Scientist: The target is the tRNA threonylcarbamoyladenosine biosynthesis protein TsaE from Desulfurellales.

Target sequence: MIYNIKTLSQTKKIAQEFAQIIKNKNQAIIFLKGDLGSGKTTFVRFVLHYLGIKDFKGSPSFTIAHEYYTKEKKVIHMDLYRIQTKEELLNAGIFEYFDQVAIFFIEWPNLLEIKPDIVIEFNSTIKQRSIGIDWATN

Starting nanobody, numbered sequentially along the chain: QLQLVESGGGLVQAGGSLRLSCTASGSASVMGWFRQGPGKEREFVAVITKRRGITYYVDSVKGRFTISRDNAKNTLYLQMNSLKSEDTAVYYCAAQLPGERRKQYWGKGTRVTVSS

Co-folded model of the target and the binder:
């Protein structure tokens, strides 16, 4: 499904609908693909808000991950932008996160050779933004 | 505290195969293999997670090595095929306990020598 985005309100509406879908899941791996400034972190903020998480901590680019809890589930927001090798993935201690039962939002997932449940692509040109949501089946 | 004991190292000709084992004294959330070649720093080889079985490999061994684990026996394996002289190293088992994300436990190592 591809959504053309002209306003922040349209992004909020997509995030609200996405949050309703993932409310029924205890576990999912969500890849967020797109260039810097394409809206990945903003989208995560809105989804977390609609899941009831009010204390969004921003992008975890330095800390690798931020953890959040609702009444029902754990949500982990990862940003792997600064990770350049598979050895750095291990040294950052991220593999234990993947073994947990949680909803994962992963920005910059390029080094990960795992199968995501959902891929969200953020495309941005000078005059147009779009959000594509693809449910990876396997 | 977690104790790790490796076995299965030895001398093998290039192109050959070896299977390493590592038995842990308890259940680990993440287990993996590292190696240290002559005059080199210890480097990552492969890792596997307990519950989801997610694996990662260093590029130089991808397609040749297979990491696996038997959770009932707390045992980690590394099947090494198509061995090359550059695979010569002491191979170390490593593990992380749940909630100890940046603390790693290490075995004493098992030596693998690949002759040409």
């Amino acid at each position: 499904m591809i959504y053309n985005i002209k306003t922040l309100s349209q992004t909020k509406k997509i995030a609200q609908e996405f949050a309703q879908i993932i409310k029924n899941k205890n576990q999912a791996i969500i890849f967020l693909k797109g260039d810097l400034g394409s809206g990945k972190t903003t989208f995560v903020r809105f989804v977390l808000h609609y899941l009831g998480i009010k204390d969004f901590k921003g992008s975890p680019s330095f800390t690798i991950a931020h953890e959040y809890y609702t009444k029902e589930k754990k949500v982990i927001h990862m940003d792997l932008y600064r990770i350049q090798t598979k050895e750095e993935l291990l040294n950052a201690g991220i593999f234990e996160y993947f073994d947990q039962v949680a909803i994962f939002f992963i920005e910059w997932p390029n080094l990960l050779e795992i199968k995501p449940d959902i891929v969200i692509e953020f495309n941005s040109t000078i005059k147009q933004r779009s959000i594509g949501i693809d449910w990876a089946t396997n | 505290q977690l104790q790790l004991v490796e076995s299965g190292g030895g001398l093998v000709q290039a192109g050959g195969s070896l299977r390493l084992s590592c038995t842990a004294s308890g259940s680990a959330s993440v287990m993996g293999w590292f190696r240290q070649g002559p005059g080199k720093e210890r480097e990552f080889v492969a890792v596997i997670t307990k519950r989801r079985g997610i694996t990662y490999y260093v590029d130089s061994v991808k397609g040749r090595f297979t990491i696996s684990r038997d959770n009932a026996k707390n045992t980690l394996y590394l099947q090494m095929n198509s061995l090359k002289s550059e695979d010569t190293a002491v191979y170390y088992c490593a593990a992380q306990l749940p909630g100890e994300r940046r603390k790693q436990y290490w075995g004493k190592g098992t030596r693998v020598t690949v002759s040409s």

Colleague: The structures are computed models, so every effect on binding is a prediction rather than a measurement.

Scientist: The first trial changes binder Lys50 to Arg and Tyr56 to Asn. Lys50 grazes target Asp99, while Tyr56 rests on target Phe95 and Ile114. What happens?

Colleague: Predicted binding is stronger, and this becomes the template, the design that further mutations build on. Arg50 forms a salt bridge and a backbone hydrogen bond with target Asp99, and Asn56 lies against target Lys86 and Phe95. The charge pair may help, but the two effects aren't separated.

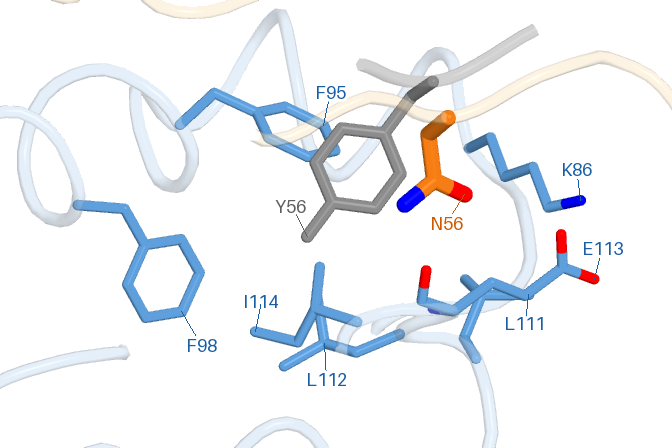
Tyr56 to Asn near target Lys86, Phe95 and Ile114, with the old side chain gray, the new one orange and target residues blue. Only one of the repeated predictions is pictured each time, with dashes for its possible hydrogen bonds; only those that persist from model to model count as bonds in the text.

Scientist: What about Asn56 back to Tyr, with Gln96 to Ile? Asn56 contacts target Lys86 and Phe95, and Gln96 hydrogen-bonds to the backbone of target Leu90.

Colleague: That scores below the template. Tyr56 reaches more of the target, including Leu89 and Leu111, but Ile96 cannot make glutamine's hydrogen bond, and binder Arg50 loses its salt bridge. Those polar losses may outweigh the added packing.

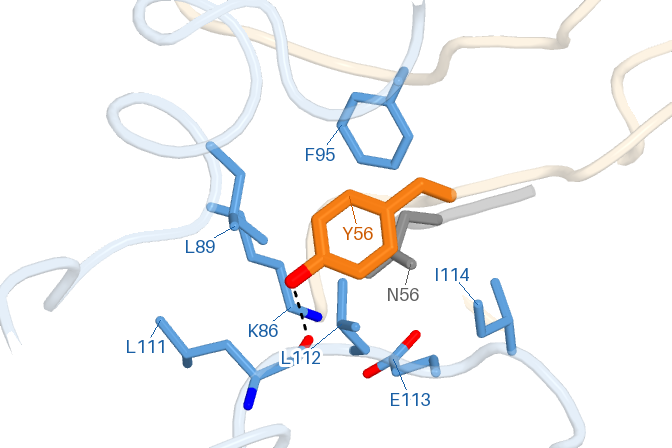
Asn56 to Tyr among target Lys86, Leu89, Phe95 and Leu111.

Scientist: Suppose Gln96 to Ile comes with Arg102 to Gly. Gln96 has that bond to target Leu90, while Arg102 only brushes target Asn91 and Ala92.

Colleague: The pair is predicted to be deleterious. Ile96 sits against target Leu90, and Gly102 has no stable contact. The hydrogen bond and binder Arg50's salt bridge are again missing, which could account for the decline.

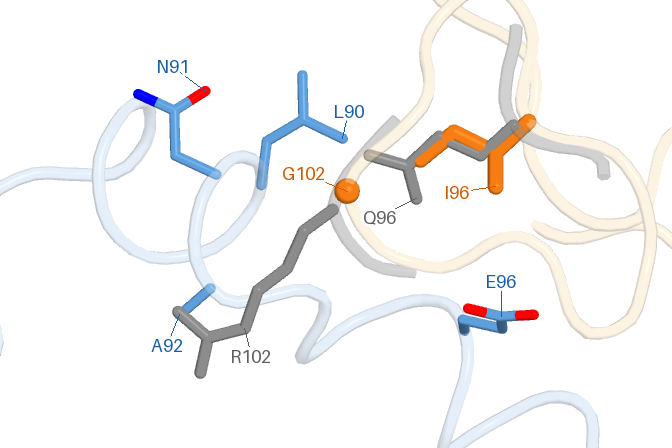
Gln96 to Ile and Arg102 to Gly beside target Leu90, Asn91 and Ala92.

Scientist: Next come Arg52 to Met and Asn56 to Lys. Arg52 hydrogen-bonds to target Gln27 and the backbone of Phe98 and Gln100; Asn56 lies against target Lys86 and Phe95.

Colleague: This underperforms badly in silico, with no reliable placement on the target. Methionine cannot replace arginine's hydrogen bonds, and Lys56 might repel target Lys86, but both explanations are conjecture.

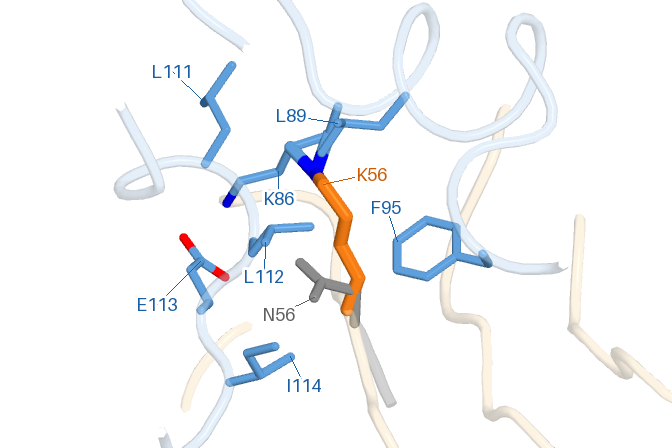
Asn56 to Lys with target Lys86, Phe95 and Glu113.

Scientist: And Val47 to Lys with Gln96 to Phe? Val47 touches target Phe95, and Gln96 bonds to the target backbone at Leu90.

Colleague: Predicted binding is far weaker. The bound arrangement is too uncertain to read contacts from. A charge beside a hydrophobic patch could be costly, as could a bulky ring replacing a hydrogen-bond donor.

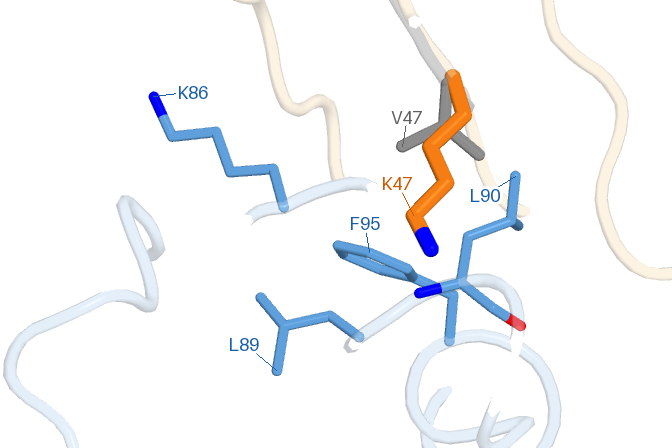
Val47 to Lys, overlaid on the template's pose, near target Leu90 and Phe95.

Scientist: How do Val30 to Leu and Val47 to Ile fare? Both valines contact target Phe95, and Val30 also meets target Glu96.

Colleague: They score far below the template, and no dependable pose emerges. Each adds just one carbon, which suggests that space around target Phe95 is tight for at least one of them.

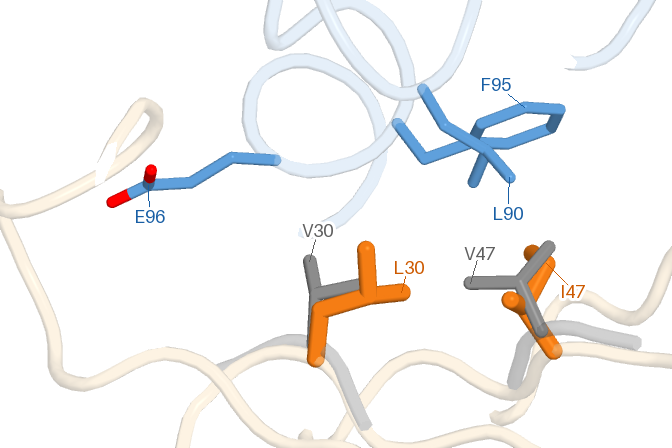
Val30 to Leu and Val47 to Ile around target Leu90, Phe95 and Glu96.

Scientist: Take binder Ser29 to Asp and Gly99 to Phe. The serine rests on target Asp99, and the glycine skims target Glu96.

Colleague: Predicted binding is weaker. Asp29 puts a negative charge near target Glu96, Phe99 finds no lasting partner, and binder Arg50 loses its salt bridge. Repulsion from this acidic stretch plausibly contributes.

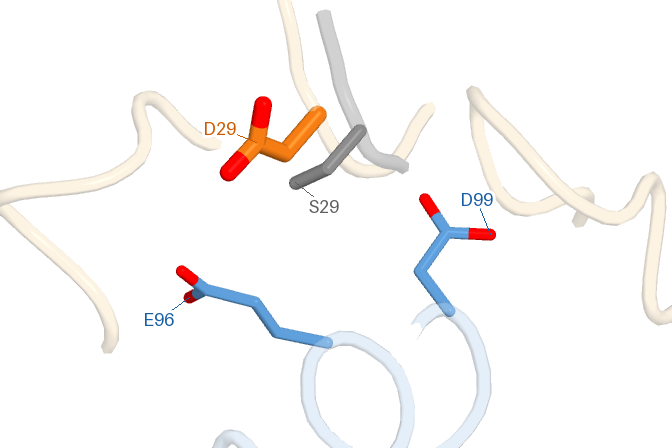
Ser29 to Asp near target Glu96 and Asp99.

Scientist: What does Arg102 to Gly do alone, given arginine's faint contact with target Asn91 and Ala92?

Colleague: It outperforms the template in silico and is carried forward. Gly102 makes only glancing contacts, but binder Arg50 gains packing against target Asp99, and binder Gln96 against target Leu90. Removing a long, little-used side chain may let them settle. This also points to Ile96 as the liability when the two mutations were paired.

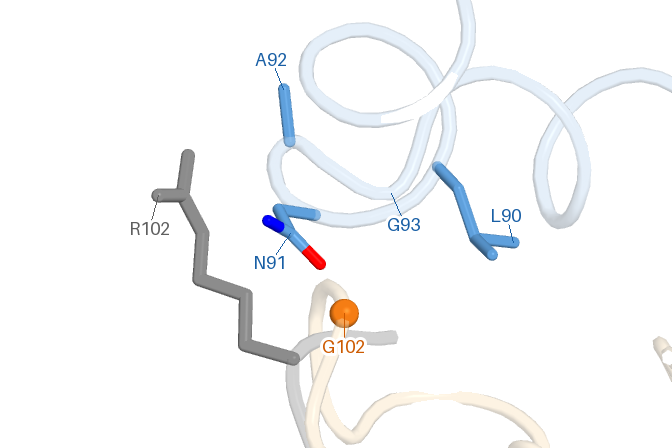
Arg102 to Gly beside target Leu90, Asn91, Ala92 and Gly93.

Scientist: Now Arg52 to Leu and Gln104 to Trp. Here Arg52 hydrogen-bonds to target Gln27 and touches target Ile29, while Gln104 leans on target Leu90.

Colleague: The combination is predicted to be beneficial, and both mutations enter the template. Leu52 has little contact, while Trp104 lies against target Leu90. Binder Val47 now reaches Leu90 too, and binder Asn56 gains hydrogen bonds to target Lys86 and the Leu111 backbone. A broad ring may cover leucine better, though neither mutation can be credited alone.

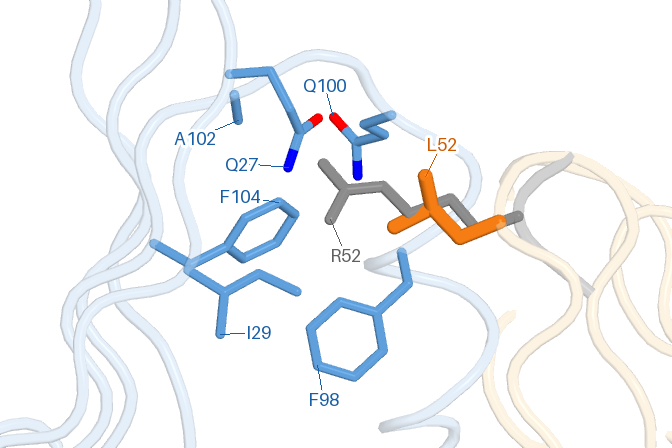
Arg52 to Leu near target Gln27, Ile29 and Phe98.

Scientist: What about Arg50 to Ser? The arginine forms a salt bridge with target Asp99.

Colleague: Predicted binding is much weaker. Ser50 hydrogen-bonds to that aspartate, as does binder Thr49, but neutral partners apparently cannot replace the charge pair. Binder Arg51 also loses its bond to target Gln27.

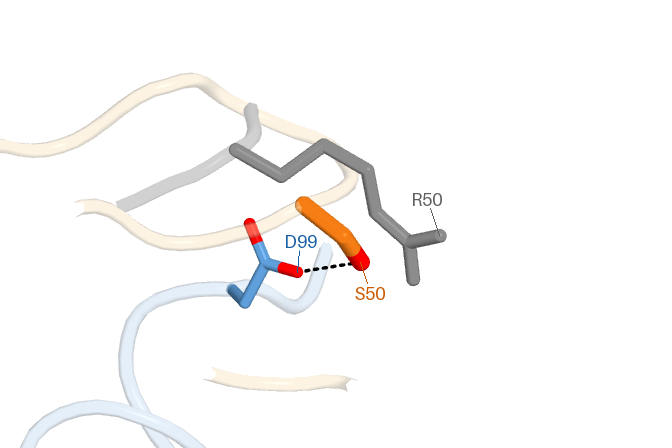
Arg50 to Ser beside target Asp99.

Scientist: Consider Arg51 to Lys and Arg101 to Gly. Arg51 bonds to target Gln27 and the backbone from Phe98 to Gln100. Arg101 forms salt bridges with target Glu67 and Glu96 and lies on target Tyr97.

Colleague: That scores far below the template. Lys51 holds on to only target Asp99, and Gly101 hardly reaches the target. Arginine's branched tip can engage several partners at once, so either loss could matter.

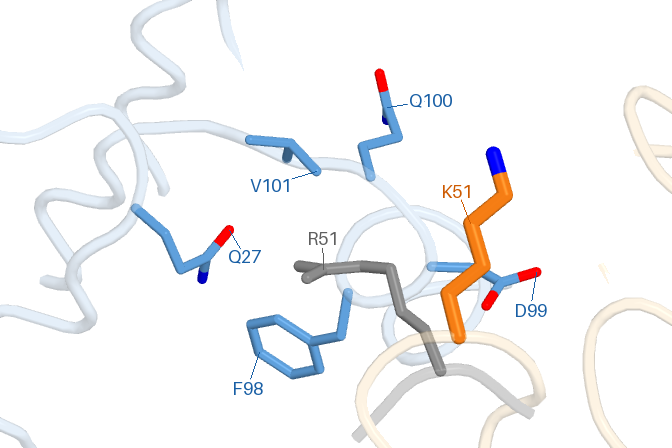
Arg51 to Lys with target Gln27, Phe98, Asp99 and Gln100.

Scientist: And Asn56 to Tyr with Trp104 to Phe? Asn56 now bonds to target Lys86 and the backbone of Leu111 and Leu112, while Trp104 covers target Leu90.

Colleague: The variant underperforms in silico. Tyr56 packs widely but keeps only the Leu111 bond. Phe104 scarcely meets target Leu90, and binder Gln96 loses its bond there. Lost hydrogen bonds, the smaller ring at 104, or both may be responsible.

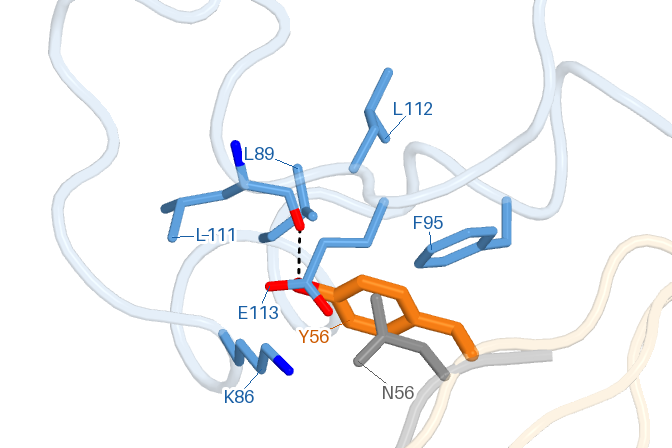
Asn56 to Tyr among target Lys86, Phe95, Leu111 and Leu112.

Scientist: How about Arg50 to Tyr and Gly102 to Thr? Arg50 pairs with target Asp99, and Gly102 grazes target Leu90, Asn91 and Gly93.

Colleague: They are predicted to be strongly deleterious. Tyr50 makes only a backbone hydrogen bond to target Asp99, and Thr102 just brushes target Asn91. As with serine at 50, the missing charge is a likely cause, though threonine may add to it.

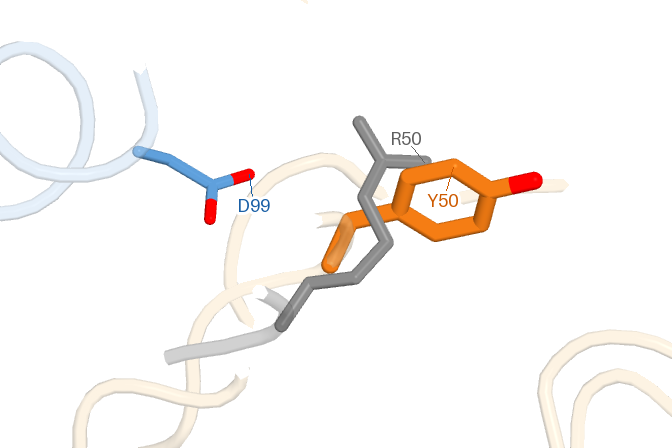
Arg50 to Tyr beside target Asp99.

Scientist: What follows from Val47 to Pro and Leu97 to Ile? Val47 sits against target Leu90 and Phe95, and Leu97 lightly touches target Glu96.

Colleague: Predicted binding is far weaker. Both new residues keep the same partners, so their contacts don't explain it. Proline may distort the strand, and binder Asn56 does lose its bonds to target Lys86 and Leu112.

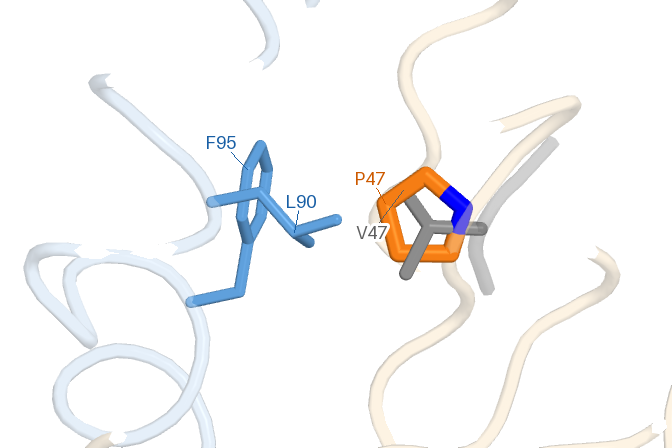
Val47 to Pro against target Leu90 and Phe95.

Scientist: Then Ser29 to Thr and Ile54 to Glu? Ser29 touches target Asp99, and Ile54 nestles among target Phe95, Phe98 and Ile114.

Colleague: This scores far below the template. Thr29 retains its contact, but Glu54 keeps only target Ile114 and leaves both rings. A carboxylate probably suits this hydrophobic patch poorly.

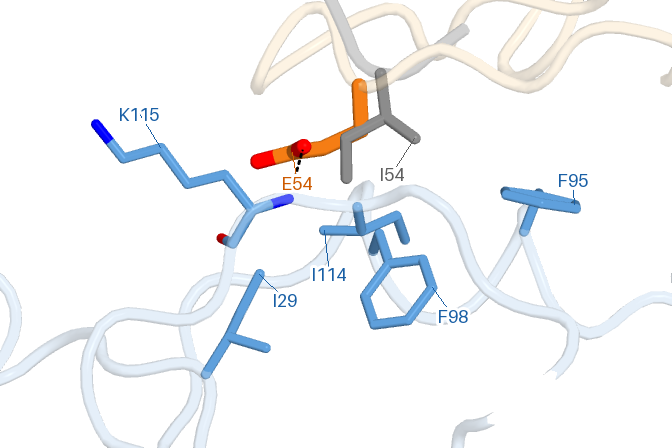
Ile54 to Glu near target Phe95, Phe98 and Ile114.

Scientist: And Val47 to Tyr alone, where valine contacts target Leu90 and Phe95?

Colleague: It underperforms by a wide margin in silico. Tyr47 touches the same pair, but binder Phe44 loses target Lys86 and Glu87, and binder Val30 loses target Glu96. The larger ring may wedge the surfaces apart.

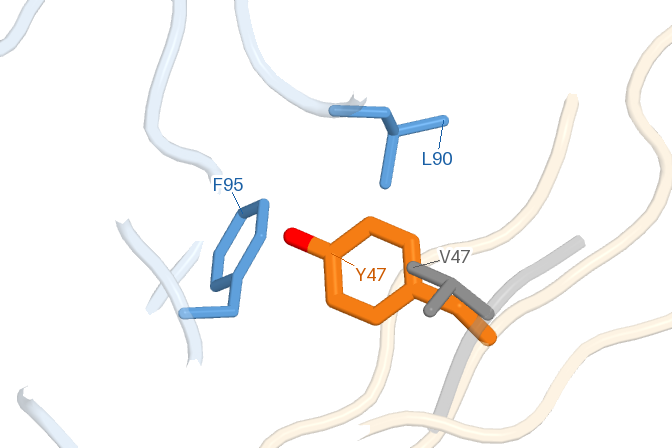
Val47 to Tyr against target Leu90 and Phe95.

Scientist: Which design is best overall?

Colleague: The template carrying Lys50 to Arg, Arg52 to Leu, Tyr56 to Asn, Arg102 to Gly and Gln104 to Trp. Its predicted binding is far stronger than the starting nanobody's, and its interface is modelled with confidence.

Its sequence: QLQLVESGGGLVQAGGSLRLSCTASGSASVMGWFRQGPGKEREFVAVITRRLGITNYVDSVKGRFTISRDNAKNTLYLQMNSLKSEDTAVYYCAAQLPGERGKWYWGKGTRVTVSS

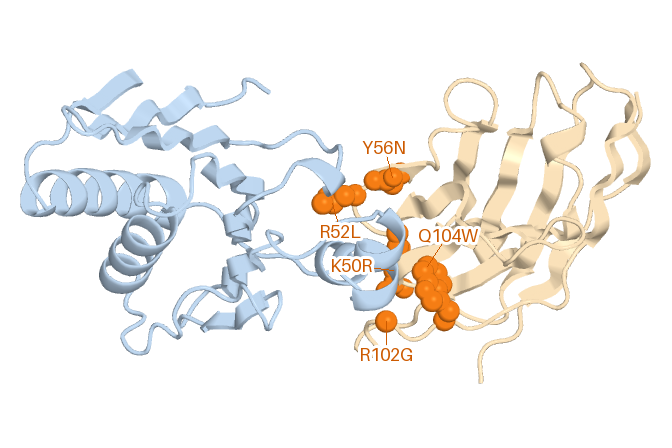
The final complex, with the target pale blue, the binder pale orange and side chains that differ from the start as orange spheres.

Scientist: So what does this target want from a binder?

Colleague: The predictions favor closely fitted hydrophobic side chains on target Leu90, Phe95, Phe98 and Ile114. The binder supplies compact valines at 30 and 47, isoleucine at 54, and the rings of Phe44 and Trp104.

Around those, they favor binder arginines: Arg50 for target Asp99, Arg51 for target Gln27 and the backbone around Asp99, and Arg101 for target Glu67 and Glu96. Binder Asn56 and Gln96 offer amides to the target backbone, and glycine is preferred to arginine at 102.

They disfavor losing the positive charge at binder position 50, enlarging 47, or replacing the amide at 96 with a hydrophobic group. Paired mutations also suggest, less certainly, avoiding acids at 29 and 54 and lysine or proline at 47.